# Side-chain replacements in a nanobody directed at a bacterial EIIB domain

The site posed a mixed chemical problem: acidic, basic and hydrophobic side chains lay close together on a surface made largely of β-strands, so a binder had to complement both kinds of charge while covering the nonpolar area beside them. The target was the N-acetylglucosamine-specific EIIB component of the phosphotransferase system (PTS) of Streptomyces coelicolor, and the binder was a 124-residue nanobody. All structures and outcomes came from computed predictions of the interface, and no affinity was measured.

Target sequence: MASKAEKIVAGLGGIDNIDEIEGCITRLRTEVNDPALVNEAALKAAGAHGVVKMGTAIQVVIGTDADPIAAEIEDMM

Starting nanobody: EVQLVESGGRLVRTGGSLRLSCAASGFTSSADADGWFRQAPGKEREVVAAISTWRGRTWHADFVKGRFTISRDNAKNTVYLQMNSLKPEDTAVYYCAAVGFDEGGGVDTATVYWGQGTQVTVSS

This is the structural model for those sequences.
Amino acid sequence: MASKAEKIVAGLGGIDNIDEIEGCITRLRTEVNDPALVNEAALKAAGAHGVVKMGTAIQVVIGTDADPIAAEIEDMM
Amino acid sequence: EVQLVESGGRLVRTGGSLRLSCAASGFTSSADADGWFRQAPGKEREVVAAISTWRGRTWHADFVKGRFTISRDNAKNTVYLQMNSLKPEDTAVYYCAAVGFDEGGGVDTATVYWGQGTQVTVSS
């Protein structure tokens, strides 16, 4: 069973697509290499309340677990 | 109050050039990213180019790559879109956008802030 962090990584196009990630209160601030690989529907299914795409800058609003999720994802990198 | 004001849109001929400007005010902290979007009549709004204030990284959609360049003047808090080799299919309303971010936790939900739009028309 995939964790919430693992599901979010998949929605961001896989761990190799993530260049930078940081938790910020209720958001994950990310930079990705290829924004075409970002699957917004998958991120929402993983528990995101909102997704903002602006080129390679992807923000995922996930709630108060943003910092621990970012830490889990950083450990995968 | 956050305000984004676009300028520079006008009628130009095919092959011409334009520079669009987007002046931002009212941010309590810097935006995470700025972008240019466009919407032609009867079409969905689409992203044209973006610039990250976090890392200074730029991104351009494939349909404008090599023709358009996004840039930012931090001293003026202004984002530009240099548009070269314009084609009739570039005709659209161009919107600037910014993603708001506040380190102090004062923003309940970060959303995209939009300008009013500036019309670009490219004639044959």

Residues were numbered sequentially along each chain, not by an antibody scheme. In the starting model, binder D32, in the first binding loop (CDR1), formed salt bridges with target R27 and R29, while binder A33, F37 and A50 gathered around target M54. In CDR2, W54, R55 and R57 covered an acidic patch that included target D19, E20 and E31. CDR3 reached target V52 through V99 and V112, and target R27 through G100 and F101.

1. The D32→E/A33→I/D34→M/D102→S variant was predicted to bind the target more strongly than the starting design. In CDR1, A33 had touched only target M54, whereas the larger I33 also reached A57 and Q59. Binder E32 kept the salt bridges to target R27 and R29 but lacked the hydrogen bond to Q59 in this model. Binder M34 only grazed target M54, as the aspartate had, and S102 made no lasting contact. Fuller hydrophobic packing may have outweighed the loss of hydrogen bonds from binder S52 and R57, although no single replacement could be credited. The variant became the current lead.

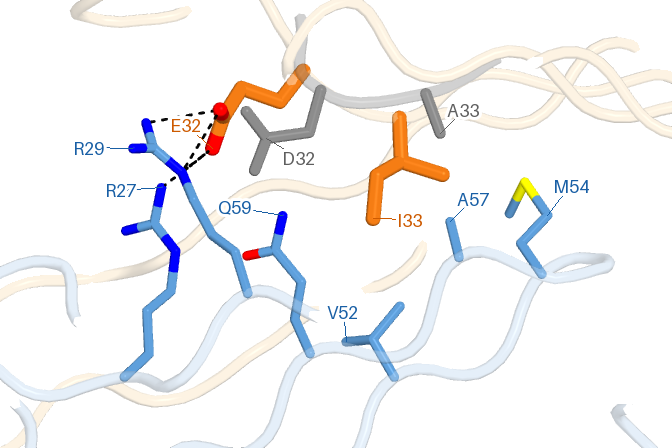
Binder replacements D32→E and A33→I near target R27, R29, M54, A57 and Q59, with old side chains in gray, new ones in orange and target residues in blue. In every panel, a dashed line is a polar contact in that particular model; a bond that most other predictions lack is treated as absent in the text.

2. A31→I/E103→L/V112→T, when compared with the current lead, produced tighter modelled binding. In CDR3, E103 had made no stable contact, but L103 rested against I25 in a target loop. Binder positions 31 and 112 were off the interface both before and after this round. Pairing a leucine with an isoleucine offered a plausible hydrophobic explanation, though it was not tested alone. All three replacements were carried forward.

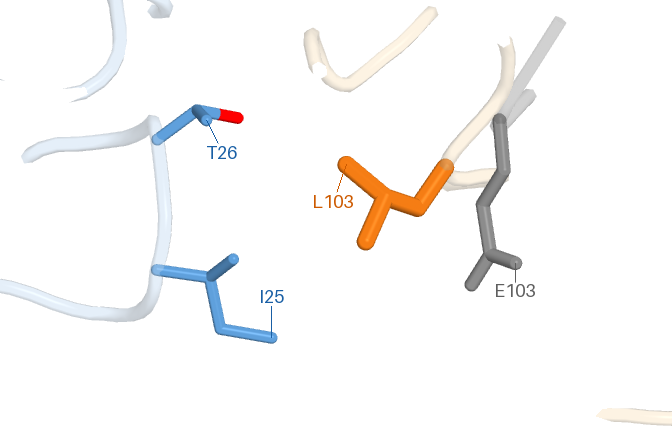
Binder replacement E103→L with target I25 and T26.

3. V107→T was predicted to preserve affinity for the target. V107 in CDR3 had packed against target H49, while the similarly sized but more polar threonine only brushed T26, H49 and V61. Binder D108 also lost its packing against target V61. These contacts apparently mattered little, and the current lead was retained.

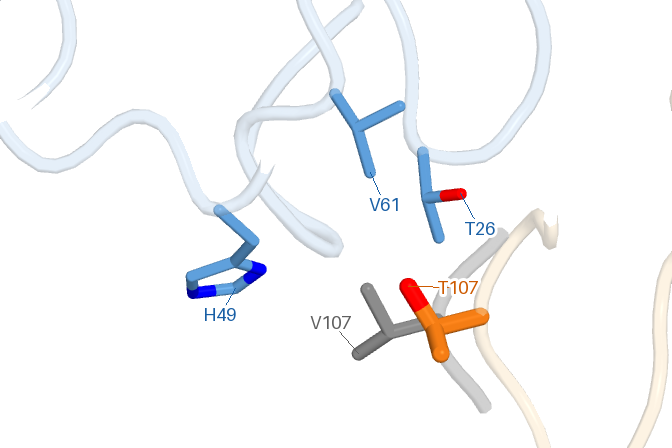
Binder replacement V107→T with target T26, H49 and V61.

4. With G106→Y, affinity was expected to stay about where it was. The CDR3 glycine had lightly touched target T26 and T64, and the tyrosine added only a similarly faint contact with G63. The ring seemed to find no surface to lie against, and the replacement was not kept.

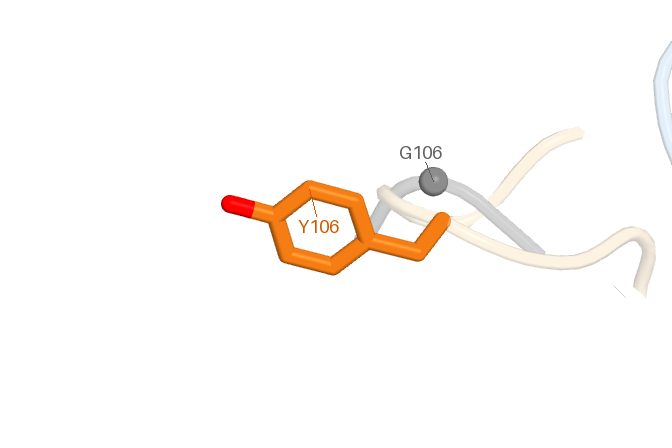
Binder replacement G106→Y, with no target residue near enough to be drawn.

5. Scoring A110→P suggested slightly better binding to the target. The CDR3 alanine had only skimmed target V52, whereas the proline ring packed against it. Elsewhere, binder E32 gained packing against target R27 and binder S52 recovered its hydrogen bond to target E31, while binder I33 drew away from target Q59. Closer nonpolar contact, perhaps with a stiffer loop, could account for the small gain. P110 joined the current lead.

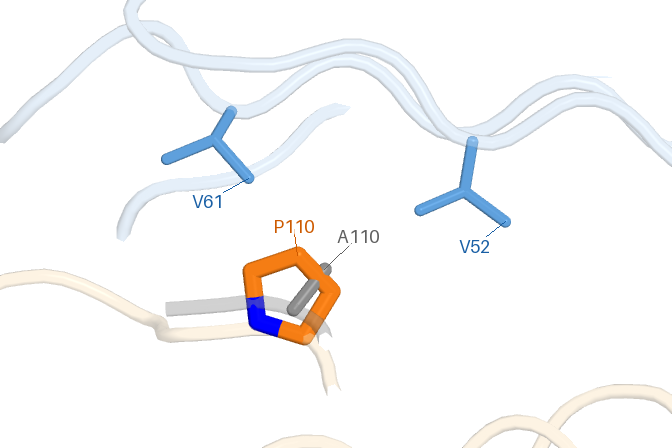
Binder replacement A110→P with target V52 and V61.

6. All told, the E32→D variant bound the target more weakly in the prediction. Both acids formed salt bridges with target R27 and R29 and a hydrogen bond with Q59, but the shorter aspartate packed against Q59 instead of R27. In CDR2, W54 lost contacts with target E20, I21 and E22, although R57 gained others with target D19, E31 and V32. The extra methylene of glutamate may have let CDR1 reach the arginines without shifting CDR2. E32 stayed.

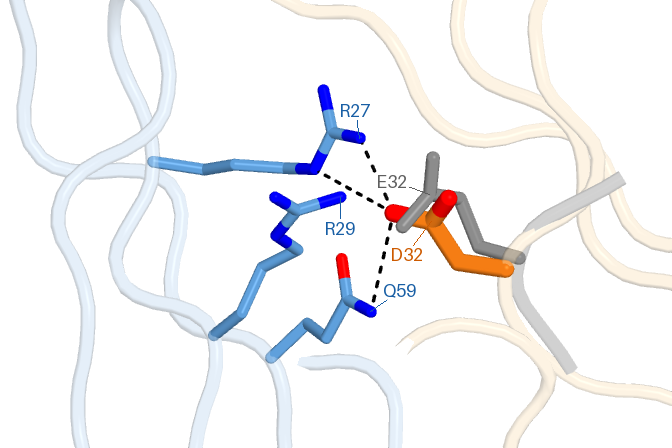
Binder replacement E32→D with target R27, R29 and Q59.

7. V107→T/D108→P gave looser predicted binding than the current lead. D108 in CDR3 had hydrogen-bonded to target T26 through both backbone and side chain, formed a salt bridge with R27, and packed against R27 and V61. Proline, which has neither a charge nor an amide hydrogen, kept only glancing contact with T26 and V61. New packing, including that of binder T107 against target H49, did not compensate. Because V107→T alone had been neutral, the loss of D108 was the likelier cause. Neither replacement was kept.

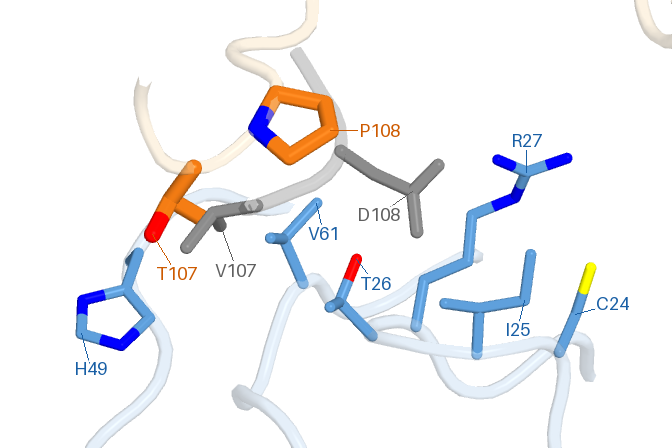
Binder replacements V107→T and D108→P with target T26, R27, H49 and V61.

8. I33→M/W59→T was predicted to reduce affinity for the target. Binder M33 added target V52 and Q59 to the M54 and A57 contacts of isoleucine, and T59 in CDR2 still lay against target G55 and T56. However, binder W54 lost its packing against target E20 and I21, as did binder E32 against target R27. The flexibility of methionine or the smaller surface of threonine might have been responsible, but the round could not separate them. The current lead was unchanged.

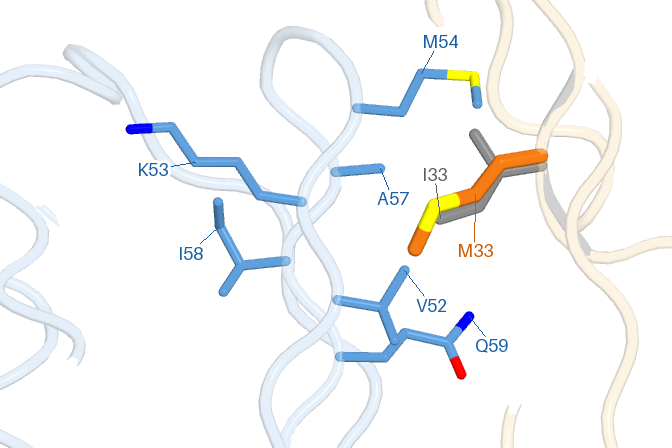
Binder replacement I33→M with target V52, M54, A57 and Q59.

9. With T109→V/T111→N, computed affinity increased. Neither CDR3 position made a persistent target contact before or after, and binder L103 lost its packing against target I25. The contacts therefore did not explain the result, though an effect on loop conformation was possible. Both replacements entered the current lead.

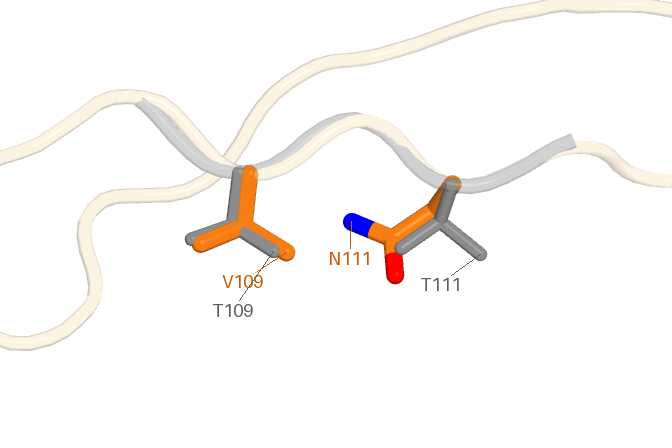
Binder replacements T109→V and T111→N, with no target residue near enough to be drawn.

10. Scoring E32→D/I33→L/T53→N/D108→E suggested poorer binding to the target. Binder D32 kept its salt bridges and hydrogen bond but lost the packing of glutamate against target R27 and Q59. Binder L33 touched the same residues as isoleucine, and position 53 remained out of contact. Binder E108 preserved the polar links to target T26 and R27, added a hydrogen bond to the R27 backbone, and packed against I25 instead of V61. E32→D had been unfavorable alone and probably contributed, while the other effects were unresolved. None of the four was retained.

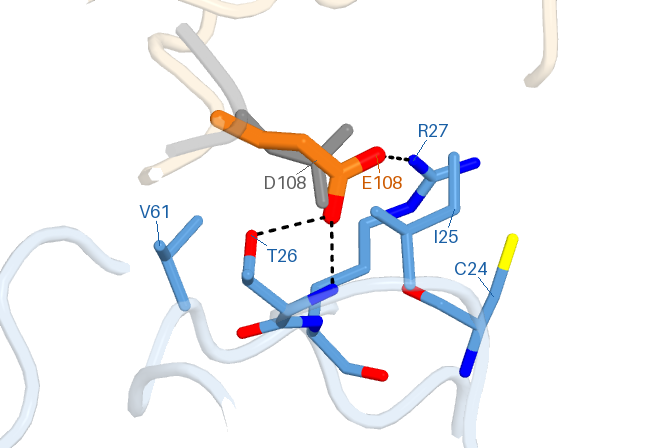
Binder replacement D108→E with target I25, T26, R27 and V61.

11. The G35→L/A50→I variant was predicted to bind far more weakly than the current lead. G35 in CDR1 had lightly touched target M54, and A50 in CDR2 had packed against it. After the replacements, the nanobody could not be placed reliably on the target, so no new contacts could be assigned. The two bulky side chains may have filled the space that received M54 or disturbed the nanobody's own packing. The variant was discarded.

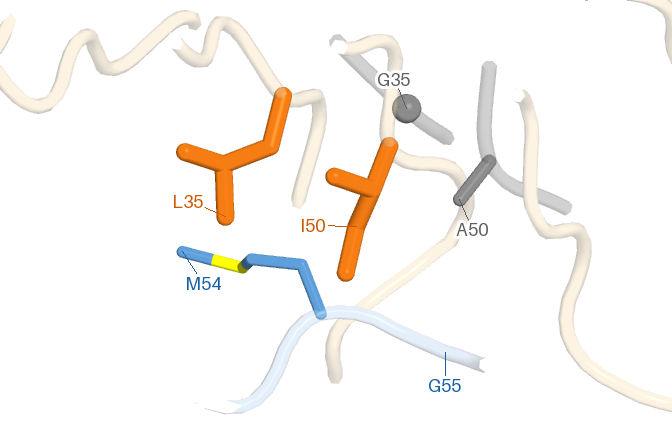
Binder replacements G35→L and A50→I with target M54 and G55.

12. V107→T, now made in the updated lead, produced equivalent modelled binding. Valine and threonine both made only marginal contact with target T26, H49 and V61, and binder E32 lost its packing against target R27 without evident cost. As in round 3, the position appeared to tolerate either side chain. V107 remained.

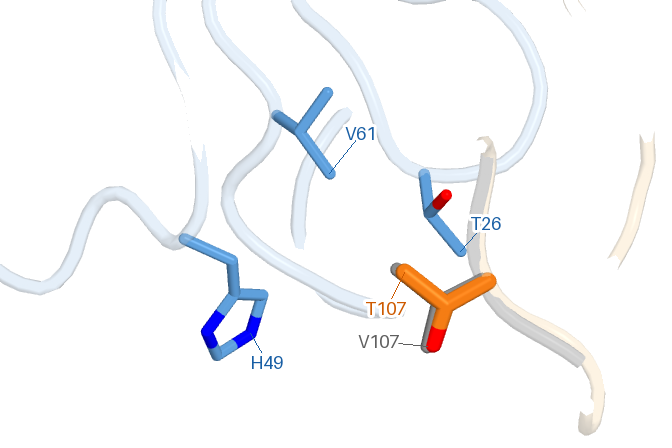
Binder replacement V107→T beside target T26, H49 and V61.

13. G100→T/G104→I was predicted to enhance affinity for the target. Neither CDR3 position held a steady contact in the current lead or in the variant. Binder L103 regained its packing against target I25, while binder E32 lost its packing against target R27. Replacing two glycines may have restricted the loop to a suitable shape, but the contacts alone did not establish a cause. Both replacements were carried forward.

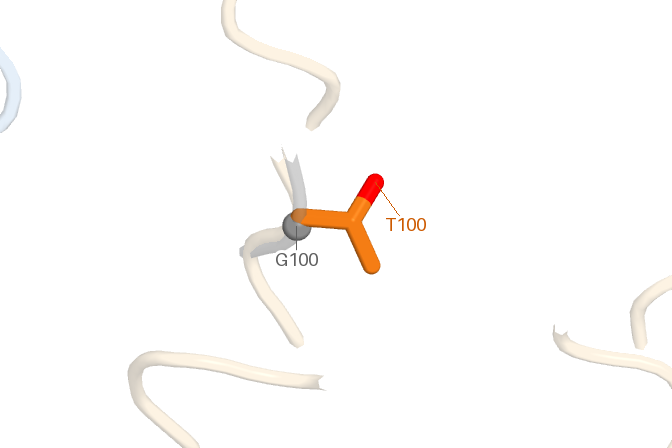
Binder replacement G100→T, with no target residue near enough to be drawn.

14. With A50→M/W59→T, affinity was expected to decrease. Binder M50 still packed against target M54, but T59 only grazed target E31 and T56, where tryptophan had rested on G55 and T56. Binder I33 lost target A57 and binder S52 lost its hydrogen bond to target E31, despite some new packing elsewhere. Crowding near M54 and removal of the indole ring were both plausible causes, and neither was isolated. The current lead was kept.

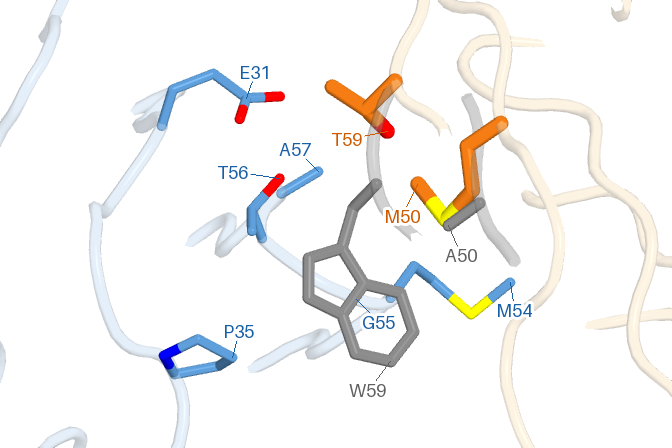
Binder replacements A50→M and W59→T with target E31, M54, G55 and T56.

The best design overall was that of round 13, which combined the replacements of rounds 1, 2, 5, 9 and 13. It was predicted to bind far better than the starting nanobody, and its interface was modelled with confidence.

Final nanobody: EVQLVESGGRLVRTGGSLRLSCAASGFTSSIEIMGWFRQAPGKEREVVAAISTWRGRTWHADFVKGRFTISRDNAKNTVYLQMNSLKPEDTAVYYCAAVTFSLIGGVDVPNTYWGQGTQVTVSS

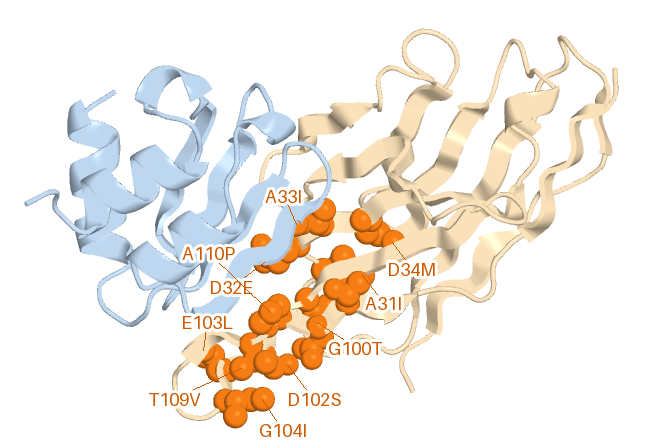
The whole final complex, with the target in pale blue, the binder in pale orange and side chains that differ from the start as orange spheres.

Taken together, the predictions favored acidic binder side chains opposite the target's arginines: glutamate rather than aspartate at position 32 for R27 and R29, and aspartate at 108 for R27 and the neighboring T26. The target's acidic patch was met by binder S52, W54, R55 and R57, which were never varied. Around target M54, the preferred designs had isoleucine at binder position 33, phenylalanine at 37 and small residues at 35 and 50, with W59 covering target G55 and T56. In CDR3, nonpolar V99, F101 and P110 lay against target V52, and L103 against target I25. Loop positions without direct contacts also yielded predicted gains, whereas the replacements at 106 and 107 made little difference. The predictions argued against shortening E32 and, on the evidence of combined replacements only, against proline at 108, bulk at 35 and 50, and threonine in place of W59.